# A nanobody against an ABM domain-containing protein

The target is an ABM domain-containing protein from Eubacteriales, possibly just one domain of it.

Target sequence: MSDNINLLVTYTIKGNKRQEFLAAVNQIDLVRKTRKETGNKEYRYLLPIDNYAQIVLIESWTDEECLNRHRETEHFKELVKIKEKYVINTSTENFKII

Starting nanobody (VHH): QVQLVESGGGLVQAGGSLRLSCVVSGSISGIYKMGWYRQAPGKQRELVAAITSDGSTTYVDSVKGRFTISKDNAKKTVYLQMNSLKPEDTADYFCNLIDLQYNLDDVWGQGTQVTVSS

The predicted pose of the binder on its target:
Amino acid sequence: MSDNINLLVTYTIKGNKRQEFLAAVNQIDLVRKTRKETGNKEYRYLLPIDNYAQIVLIESWTDEECLNRHRETEHFKELVKIKEKYVINTSTENFKII
Amino acid sequence: QVQLVESGGGLVQAGGSLRLSCVVSGSISGIYKMGWYRQAPGKQRELVAAITSDGSTTYVDSVKGRFTISKDNAKKTVYLQMNSLKPEDTADYFCNLIDLQYNLDDVWGQGTQVTVSS
């Protein structure tokens, strides 16, 4: 029985700038740095094929403490600046792996 | 639970001014962006102005020099001062909060109507 925190985060990106958002994320090496963090179980960006303004992030963490430490990292602070520039809407769903 | 309540809309003659207020209830934590959006009949909702938790502001070109977004942290309120109003500013105006730190769902207010008569 898993008690991981599993999140599906959907961002809506302004002005058809989805590729620029991804390039910025890639420039700071965000995904690789995040996956090295203690307690990260998944960190993956997905592109909806039927909504070109959206980017989906699937992330999984051992517990809330690990997720909170993630928010203290320098690469997270860099991500916040990228989100400020590009993101116009955020929705988040919790899910379970059965 | 965060809620947003807008006020200050109404009917105003072209060239006039209005100040919209968006009062936040509940706890705001972390890093966020708040903004004003508007939607005229038959049009898509568009960003008008935004302010981040650190005080940085952005504006759509059509309102630069006429509208000013500001915040009062003590009152948990974001304002949109709208000067030199034009008929094309007529729309429903919505306040929005985007959580940049925790990726919590966006919060929207109910909207307030601004009508600018010629």
């Amino acid at each position: 029985m898993s008690d991981n925190i599993n999140l599906l985060v959907t961002y809506t990106i302004k002005g058809n700038k989805r590729q620029e958002f991804l390039a910025a994320v890639n420039q700071i090496d965000l995904v690789r740095k995040t996956r090295k963090e203690t307690g990260n179980k998944e960190y993956r960006y997905l592109l909806p094929i039927d909504n070109y303004a959206q980017i989906v992030l699937i992330e999984s963490w051992t517990d809330e403490e690990c997720l909170n430490r993630h928010r203290e990292t320098e690469h997270f602070k860099e991500l916040v600046k990228i989100k400020e520039k590009y993101v116009i809407n955020t929705s988040t769903e919790n899910f379970k792996i059965i | 639970q965060v809620q947003l309540v807008e006020s200050g809309g109404g009917l105003v003659q072209a060239g006039g001014s209005l100040r919209l207020s968006c009062v936040v209830s509940g706890s705001i934590s972390g890093i966020y962006k708040m903004g004003w959006y508007r939607q005229a009949p038959g049009k898509q909702r568009e960003l008008v102005a935004a302010i981040t938790s650190d005080g940085s502001t952005t504006y759509v070109d059509s309102v630069k020099g006429r509208f000013t977004i500001s915040k009062d942290n003590a009152k948990k309120t974001v304002y949109l001062q709208m000067n030199s109003l034009k008929p094309e500013d007529t729309a429903d105006y919505f306040c929005n909060l985007i959580d940049l730190q925790y990726n919590l769902d966006d919060v929207w207010g109910q909207g307030t109507q601004v009508t600018v008569s010629s």

The site combines target helix residues R71, F76, V80, K83 and E84, loop residue V87, and strand residues V9, Y11, E59 and I88 through T92. The nanobody engages it mainly through CDR3. Numbering is sequential along each chain rather than by an antibody scheme.

All structures and binding outcomes here are computed, not measured. Each design adds mutations to the template, the best sequence so far, and replaces it only if predicted to bind better.

## CDR3 along the target's strands and helices

Does N96G improve or worsen predicted binding?

It worsens it. Binder N96, at the base of CDR3, has no steady contact with the target, so its contacts do not explain the loss. The mutant cannot be placed reliably on the target, perhaps because glycine loosens the loop's support.

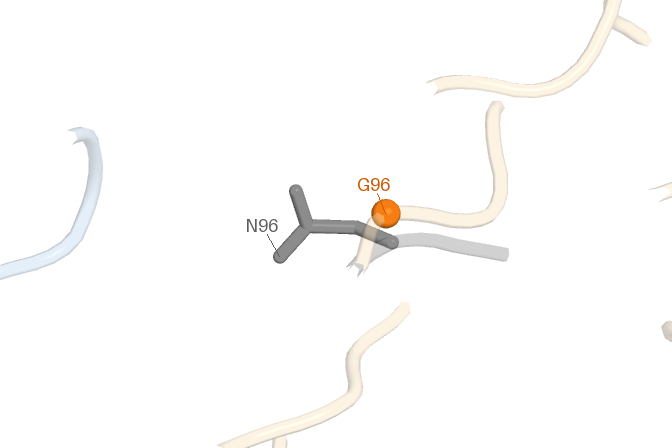
N96G, with no target residue near enough to draw; close-ups show old side chains in gray, new ones in orange and target residues in blue. The close-ups each come from a single predicted structure, whose polar contacts are dashed; a bond that most other predictions lack is treated as absent in the text.

Would D105L be expected to mature affinity?

No, it erodes predicted affinity. In CDR3, D105 hydrogen-bonds to the backbone of target T92. A leucine side chain cannot make that bond, which may be why the modelled complex becomes uncertain.

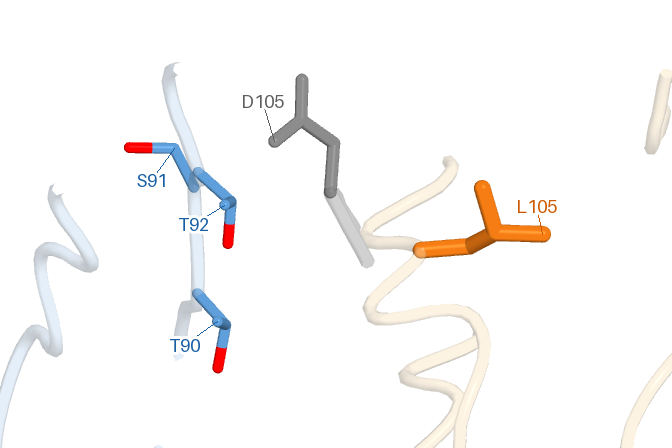
D105L laid onto the template's pose, beside target T90, S91 and T92.

Does L100K+D106N leave modelled binding intact?

No, it impairs it. Binder L100 rests against target K83 and E84 and bonds to K83 through its backbone, while binder D106 hydrogen-bonds to target N89 and T90. No dependable pose emerges for the mutant. A lysine near K83 could be repelled, but this design cannot separate the two mutations.

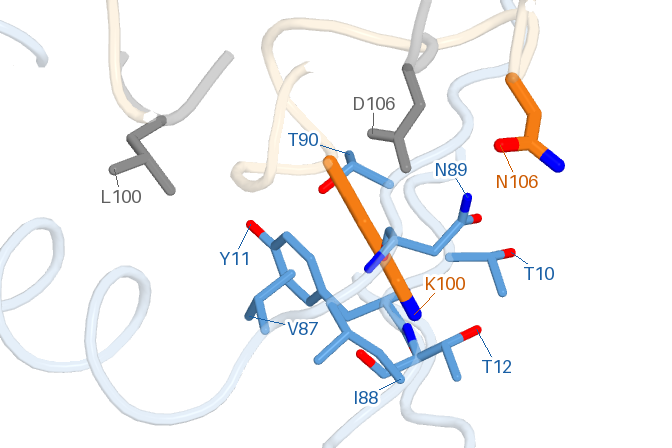
L100K+D106N laid onto the template's pose, with target T10, Y11, T12 and V87 through T90.

Is Y102D+D106L predicted to strengthen or weaken binding?

It is predicted to weaken it. Binder Y102 lies against target R71, and D106 holds the strand at target N89 and T90. The pair gives up an aromatic surface and a hydrogen-bonding side chain, and either loss could account for the unsettled pose.

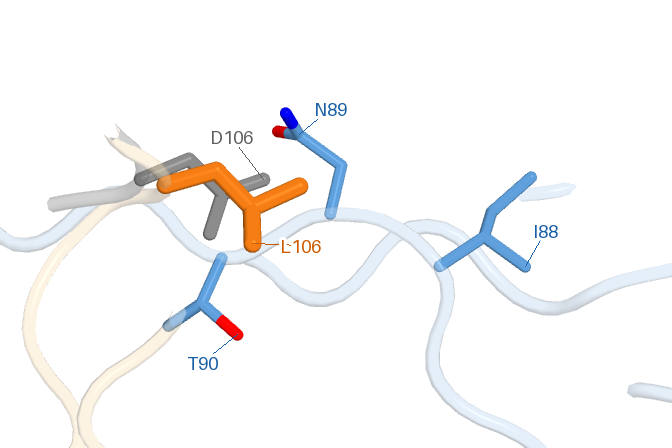
D106L laid onto the template's pose, near target I88, N89 and T90.

Would Q101N+D106G count as affinity-maturing in the prediction?

No, computed affinity falls. Binder Q101 touches target F76 and bonds through its backbone to R71. Asparagine has less reach, while glycine at 106 has no side chain to offer target N89 and T90. Both are plausible costs, but the mutant's position is too uncertain to show which contacts survive.

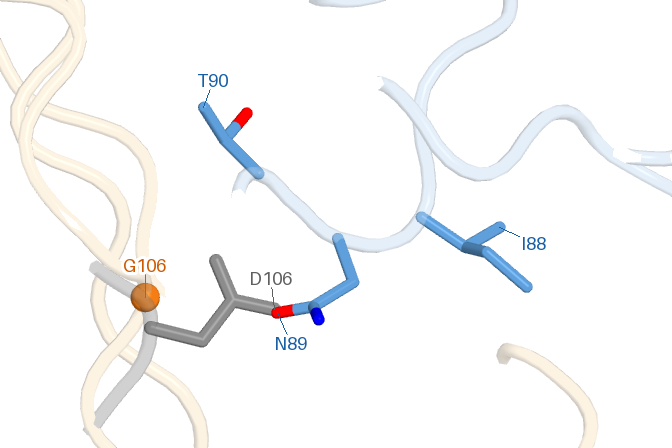
D106G, with target I88, N89 and T90.

Does predicted binding survive D105E unharmed?

No, it suffers. Glutamate keeps the charge of binder D105 and adds one methylene group, yet the nanobody no longer settles convincingly on the target. Charge alone seems insufficient here: the bond to the backbone of target T92 probably depends on aspartate's shorter reach.

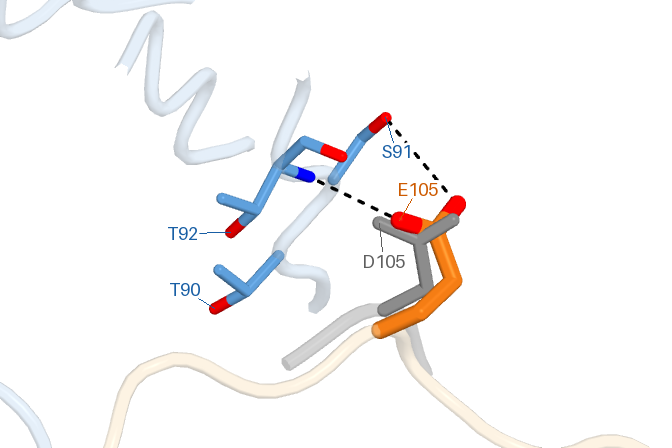
D105E, with target T90, S91 and T92.

Can you tell whether L104R improves or worsens modelled binding?

It improves it, and R104 enters the template. Binder L104 only grazes target T90 and T92, and arginine only grazes T90, so direct contacts do not explain the gain. A charged side chain may simply suit a position with so little target surface against it.

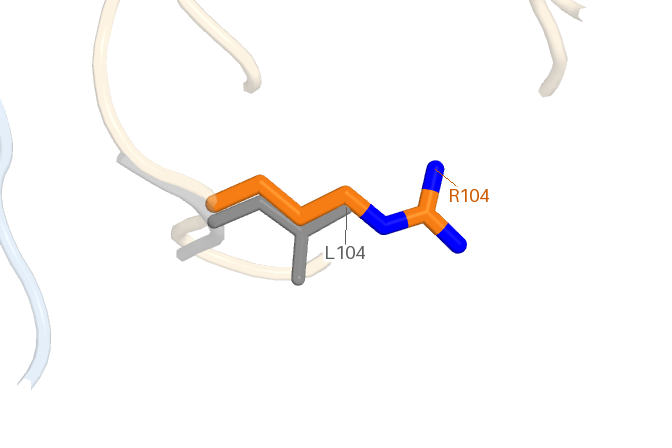
L104R, with no target residue close enough to draw.

## CDR1 and the middle of CDR3

Would I31K+L100M be expected to raise affinity?

No, predicted affinity drops sharply. I31 in CDR1 leans on target V80, and L100 in CDR3 covers K83 and E84 on the same helix. Lysine brings charge to a nonpolar contact, and methionine is more flexible than leucine. Either may disturb this packing, though the mutant has no trustworthy pose to confirm it.

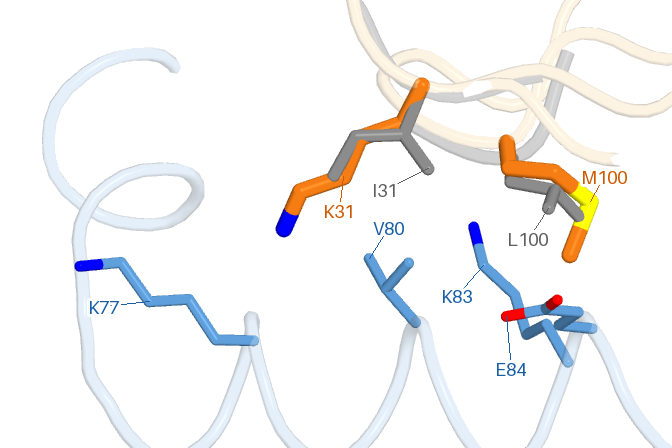
I31K+L100M laid onto the template's pose, with target K77, V80, K83 and E84.

Does L100I+Y102R preserve computed binding?

No, it impairs it severely. Isoleucine moves the branch of binder L100 closer to the backbone, which may spoil its fit against target K83 and E84. Arginine replaces the ring of Y102, which lies on target R71, with a like charge. The complex becomes uncertain, and neither mutation can be blamed alone.

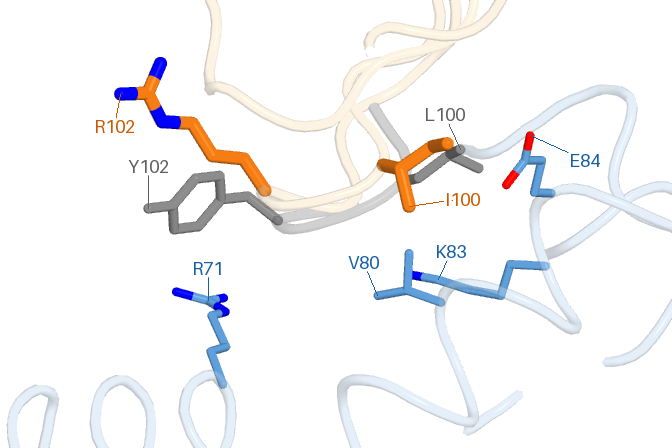
L100I+Y102R laid onto the template's pose, with target R71, V80, K83 and E84.

Does D105F help or hurt predicted binding?

It hurts it greatly. In this template, binder D105 touches target S91 as well as bonding to the T92 backbone. Phenylalanine is bulky, cannot supply that bond and yields no reliable placement. Together with the leucine and glutamate designs, this suggests that the position needs both polarity and short reach.

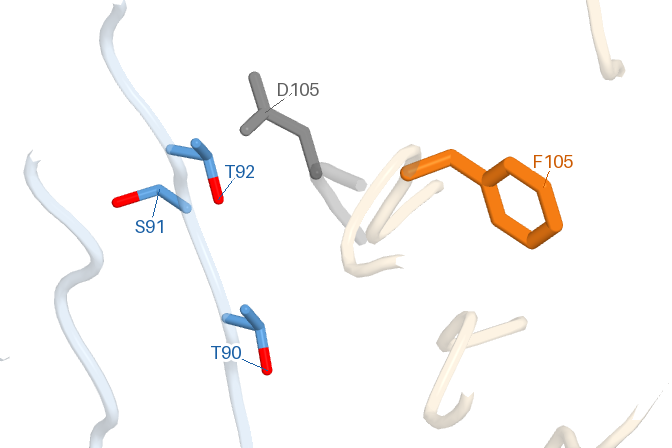
D105F laid onto the template's pose, beside target T90, S91 and T92.

Would K33H+N103D be predicted to mature affinity?

No, predicted affinity stays about flat, and the template is unchanged. Like N103, binder D103 sits against target V9 and Y11 and bonds to Y11 and T92. Its link to target K83 becomes a salt bridge, and packing against T90 gives way to a hydrogen bond.

In CDR1, H33 keeps the lysine's bond to the target V87 backbone and loses the one to E84, resting on E84 and I88 instead. Nearby contacts shift too: binder S53 gains a bond to target E84, for example, while T52 stops touching E84 and L100 stops packing against K83. The gains and losses may cancel.

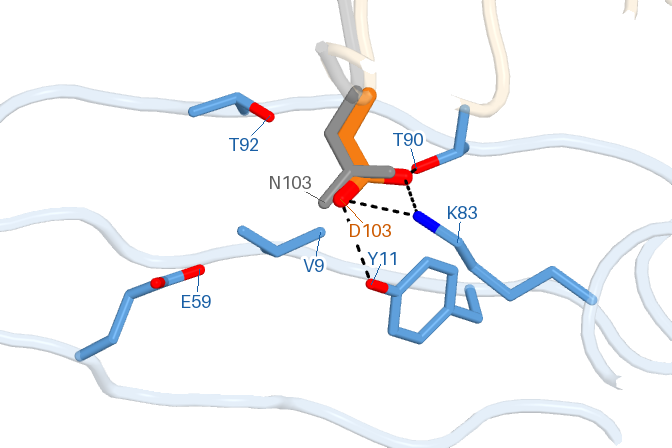
N103D among target V9, Y11, E59, K83, T90 and T92.

## The flanks of CDR3 and the strand around target N89

Does D106N on its own leave predicted binding intact?

Yes, and it improves it, so N106 joins R104 in the template. Asparagine keeps the aspartate's contacts with target N89 and T90 and adds a hydrogen bond to the I88 backbone, although binder K33 loses its bond to target V87.

An amide can donate a hydrogen bond to a backbone carbonyl, which a charged aspartate cannot, and that likely explains the gain. It also casts suspicion on L100K in the earlier L100K+D106N design, though that used a different template.

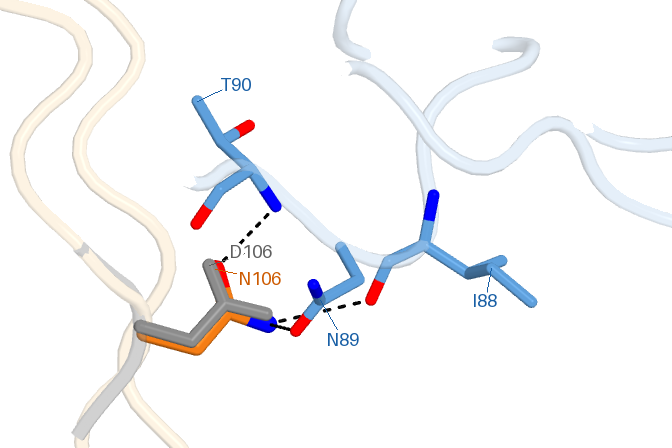
D106N, with target I88, N89 and T90.

Is modelled binding better or worse with I98G+N106T?

It is far better, and both mutations are carried forward. Binder G98 gives up the isoleucine's contact with target I88. T106 loses the asparagine's bonds to I88 and N89, but still lies against N89 and bonds to the T90 backbone through both its own backbone and its side chain.

The gains appear elsewhere on the binder. Framework Y37 now meets target I88, N96 bonds to the I88 backbone, and framework W108 bonds to N89. Smaller side chains may let the body of the nanobody settle against this strand, though neither mutation is tested alone.

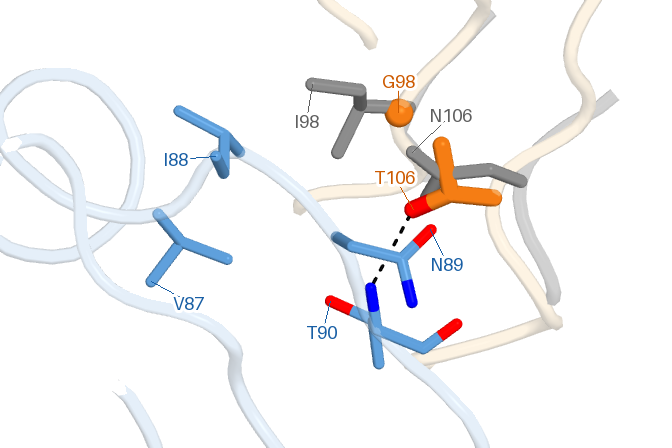
I98G+N106T, with target V87, I88, N89 and T90.

Would N96K+Y102H be considered affinity-maturing in the model?

No, it erodes predicted affinity heavily. Binder N96 now bonds to the backbone of target I88, where a long, charged lysine may not fit. Histidine offers target R71 a smaller ring than Y102 does. With no well-defined pose for the mutant, their shares of the loss are unknown.

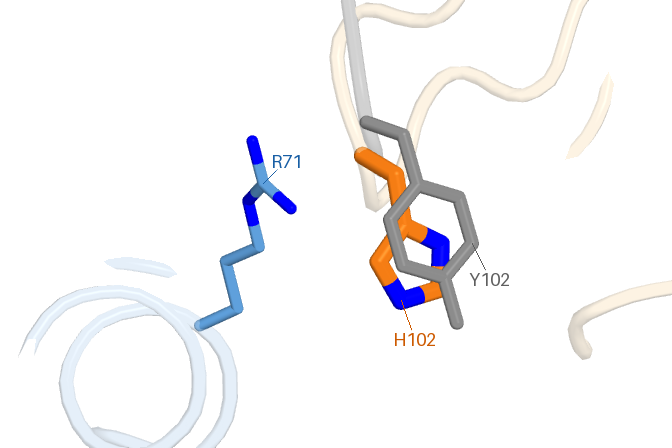
Y102H beside target R71.

Does T106H keep computed binding intact?

No, it damages it badly. Binder T106 fits against target N89 and pairs with the T90 backbone, whereas the histidine design cannot be positioned with confidence. Aspartate, asparagine and threonine all support that pairing, so the ring is probably too large or poorly shaped for the space.

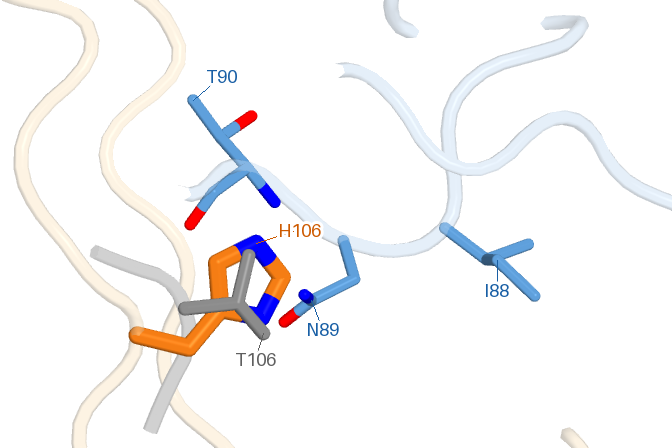
T106H, with target I88, N89 and T90.

## The tip of CDR3

Does the reversal R104L improve or worsen predicted binding?

It worsens it, so arginine stays. Either binder residue merely brushes target T90, and again the contacts offer no explanation. Still, the preference for arginine over leucine holds in two different templates.

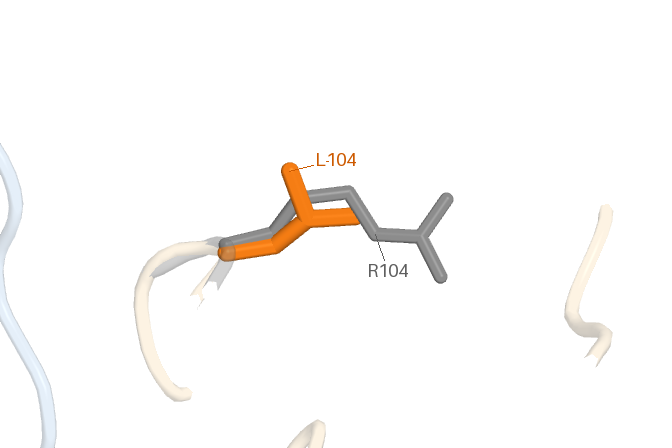
R104L, with no target residue close enough to draw.

Would L100Y+Y102R be expected to mature affinity?

No, predicted affinity falls steeply. Binder L100 nestles against target V80, K83 and E84, where tyrosine may be too bulky, and R102 again brings positive charge toward target R71. The mutant's placement is unreliable. Both designs containing Y102R fare very poorly, but both also alter L100, so the cause remains open.

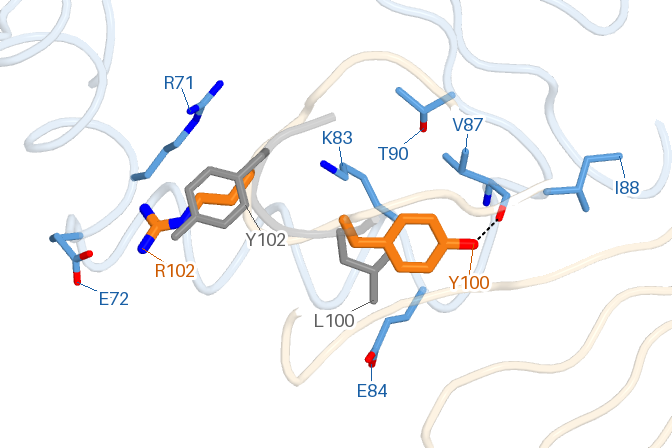
L100Y+Y102R laid onto the template's pose, with target R71, E72, K83, E84, V87, I88 and T90.

## The whole interface

The best design carries I98G+L104R+D106T. It is predicted to bind far better than the starting nanobody, and its interface is modelled with confidence.

Final sequence: QVQLVESGGGLVQAGGSLRLSCVVSGSISGIYKMGWYRQAPGKQRELVAAITSDGSTTYVDSVKGRFTISKDNAKKTVYLQMNSLKPEDTADYFCNLGDLQYNRDTVWGQGTQVTVSS

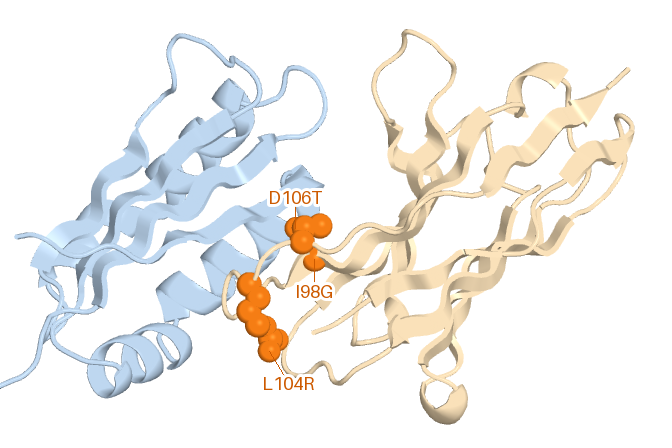
The final complex, with the target in pale blue, the binder in pale orange and side chains that differ from the start as orange spheres.

What does this target want from a binder?

The predictions favor a CDR3 that hydrogen-bonds along the target strand from I88 to T92 with short polar side chains. On the binder, that means asparagine at 96, aspartate at 105, and threonine or asparagine at 106. Glycine at 98 is favored together with T106, a pairing that brings framework Y37 and W108 onto target I88 and N89. Binder N103 links target V9, Y11 and K83 to this strand, and aspartate is tolerated there alongside K33H.

On the helices, the favored designs keep binder L100 against target V80, K83 and E84, and aromatic Y102 against R71, with support from binder Q101 at R71 and from K33 and T52 at E84. Arginine is preferred to leucine at binder position 104 despite scant contact.

The predictions argue against glycine at 96, longer or nonpolar side chains at 105, and histidine at 106. They also discourage replacing L100 or Y102, although that evidence comes entirely from paired mutations.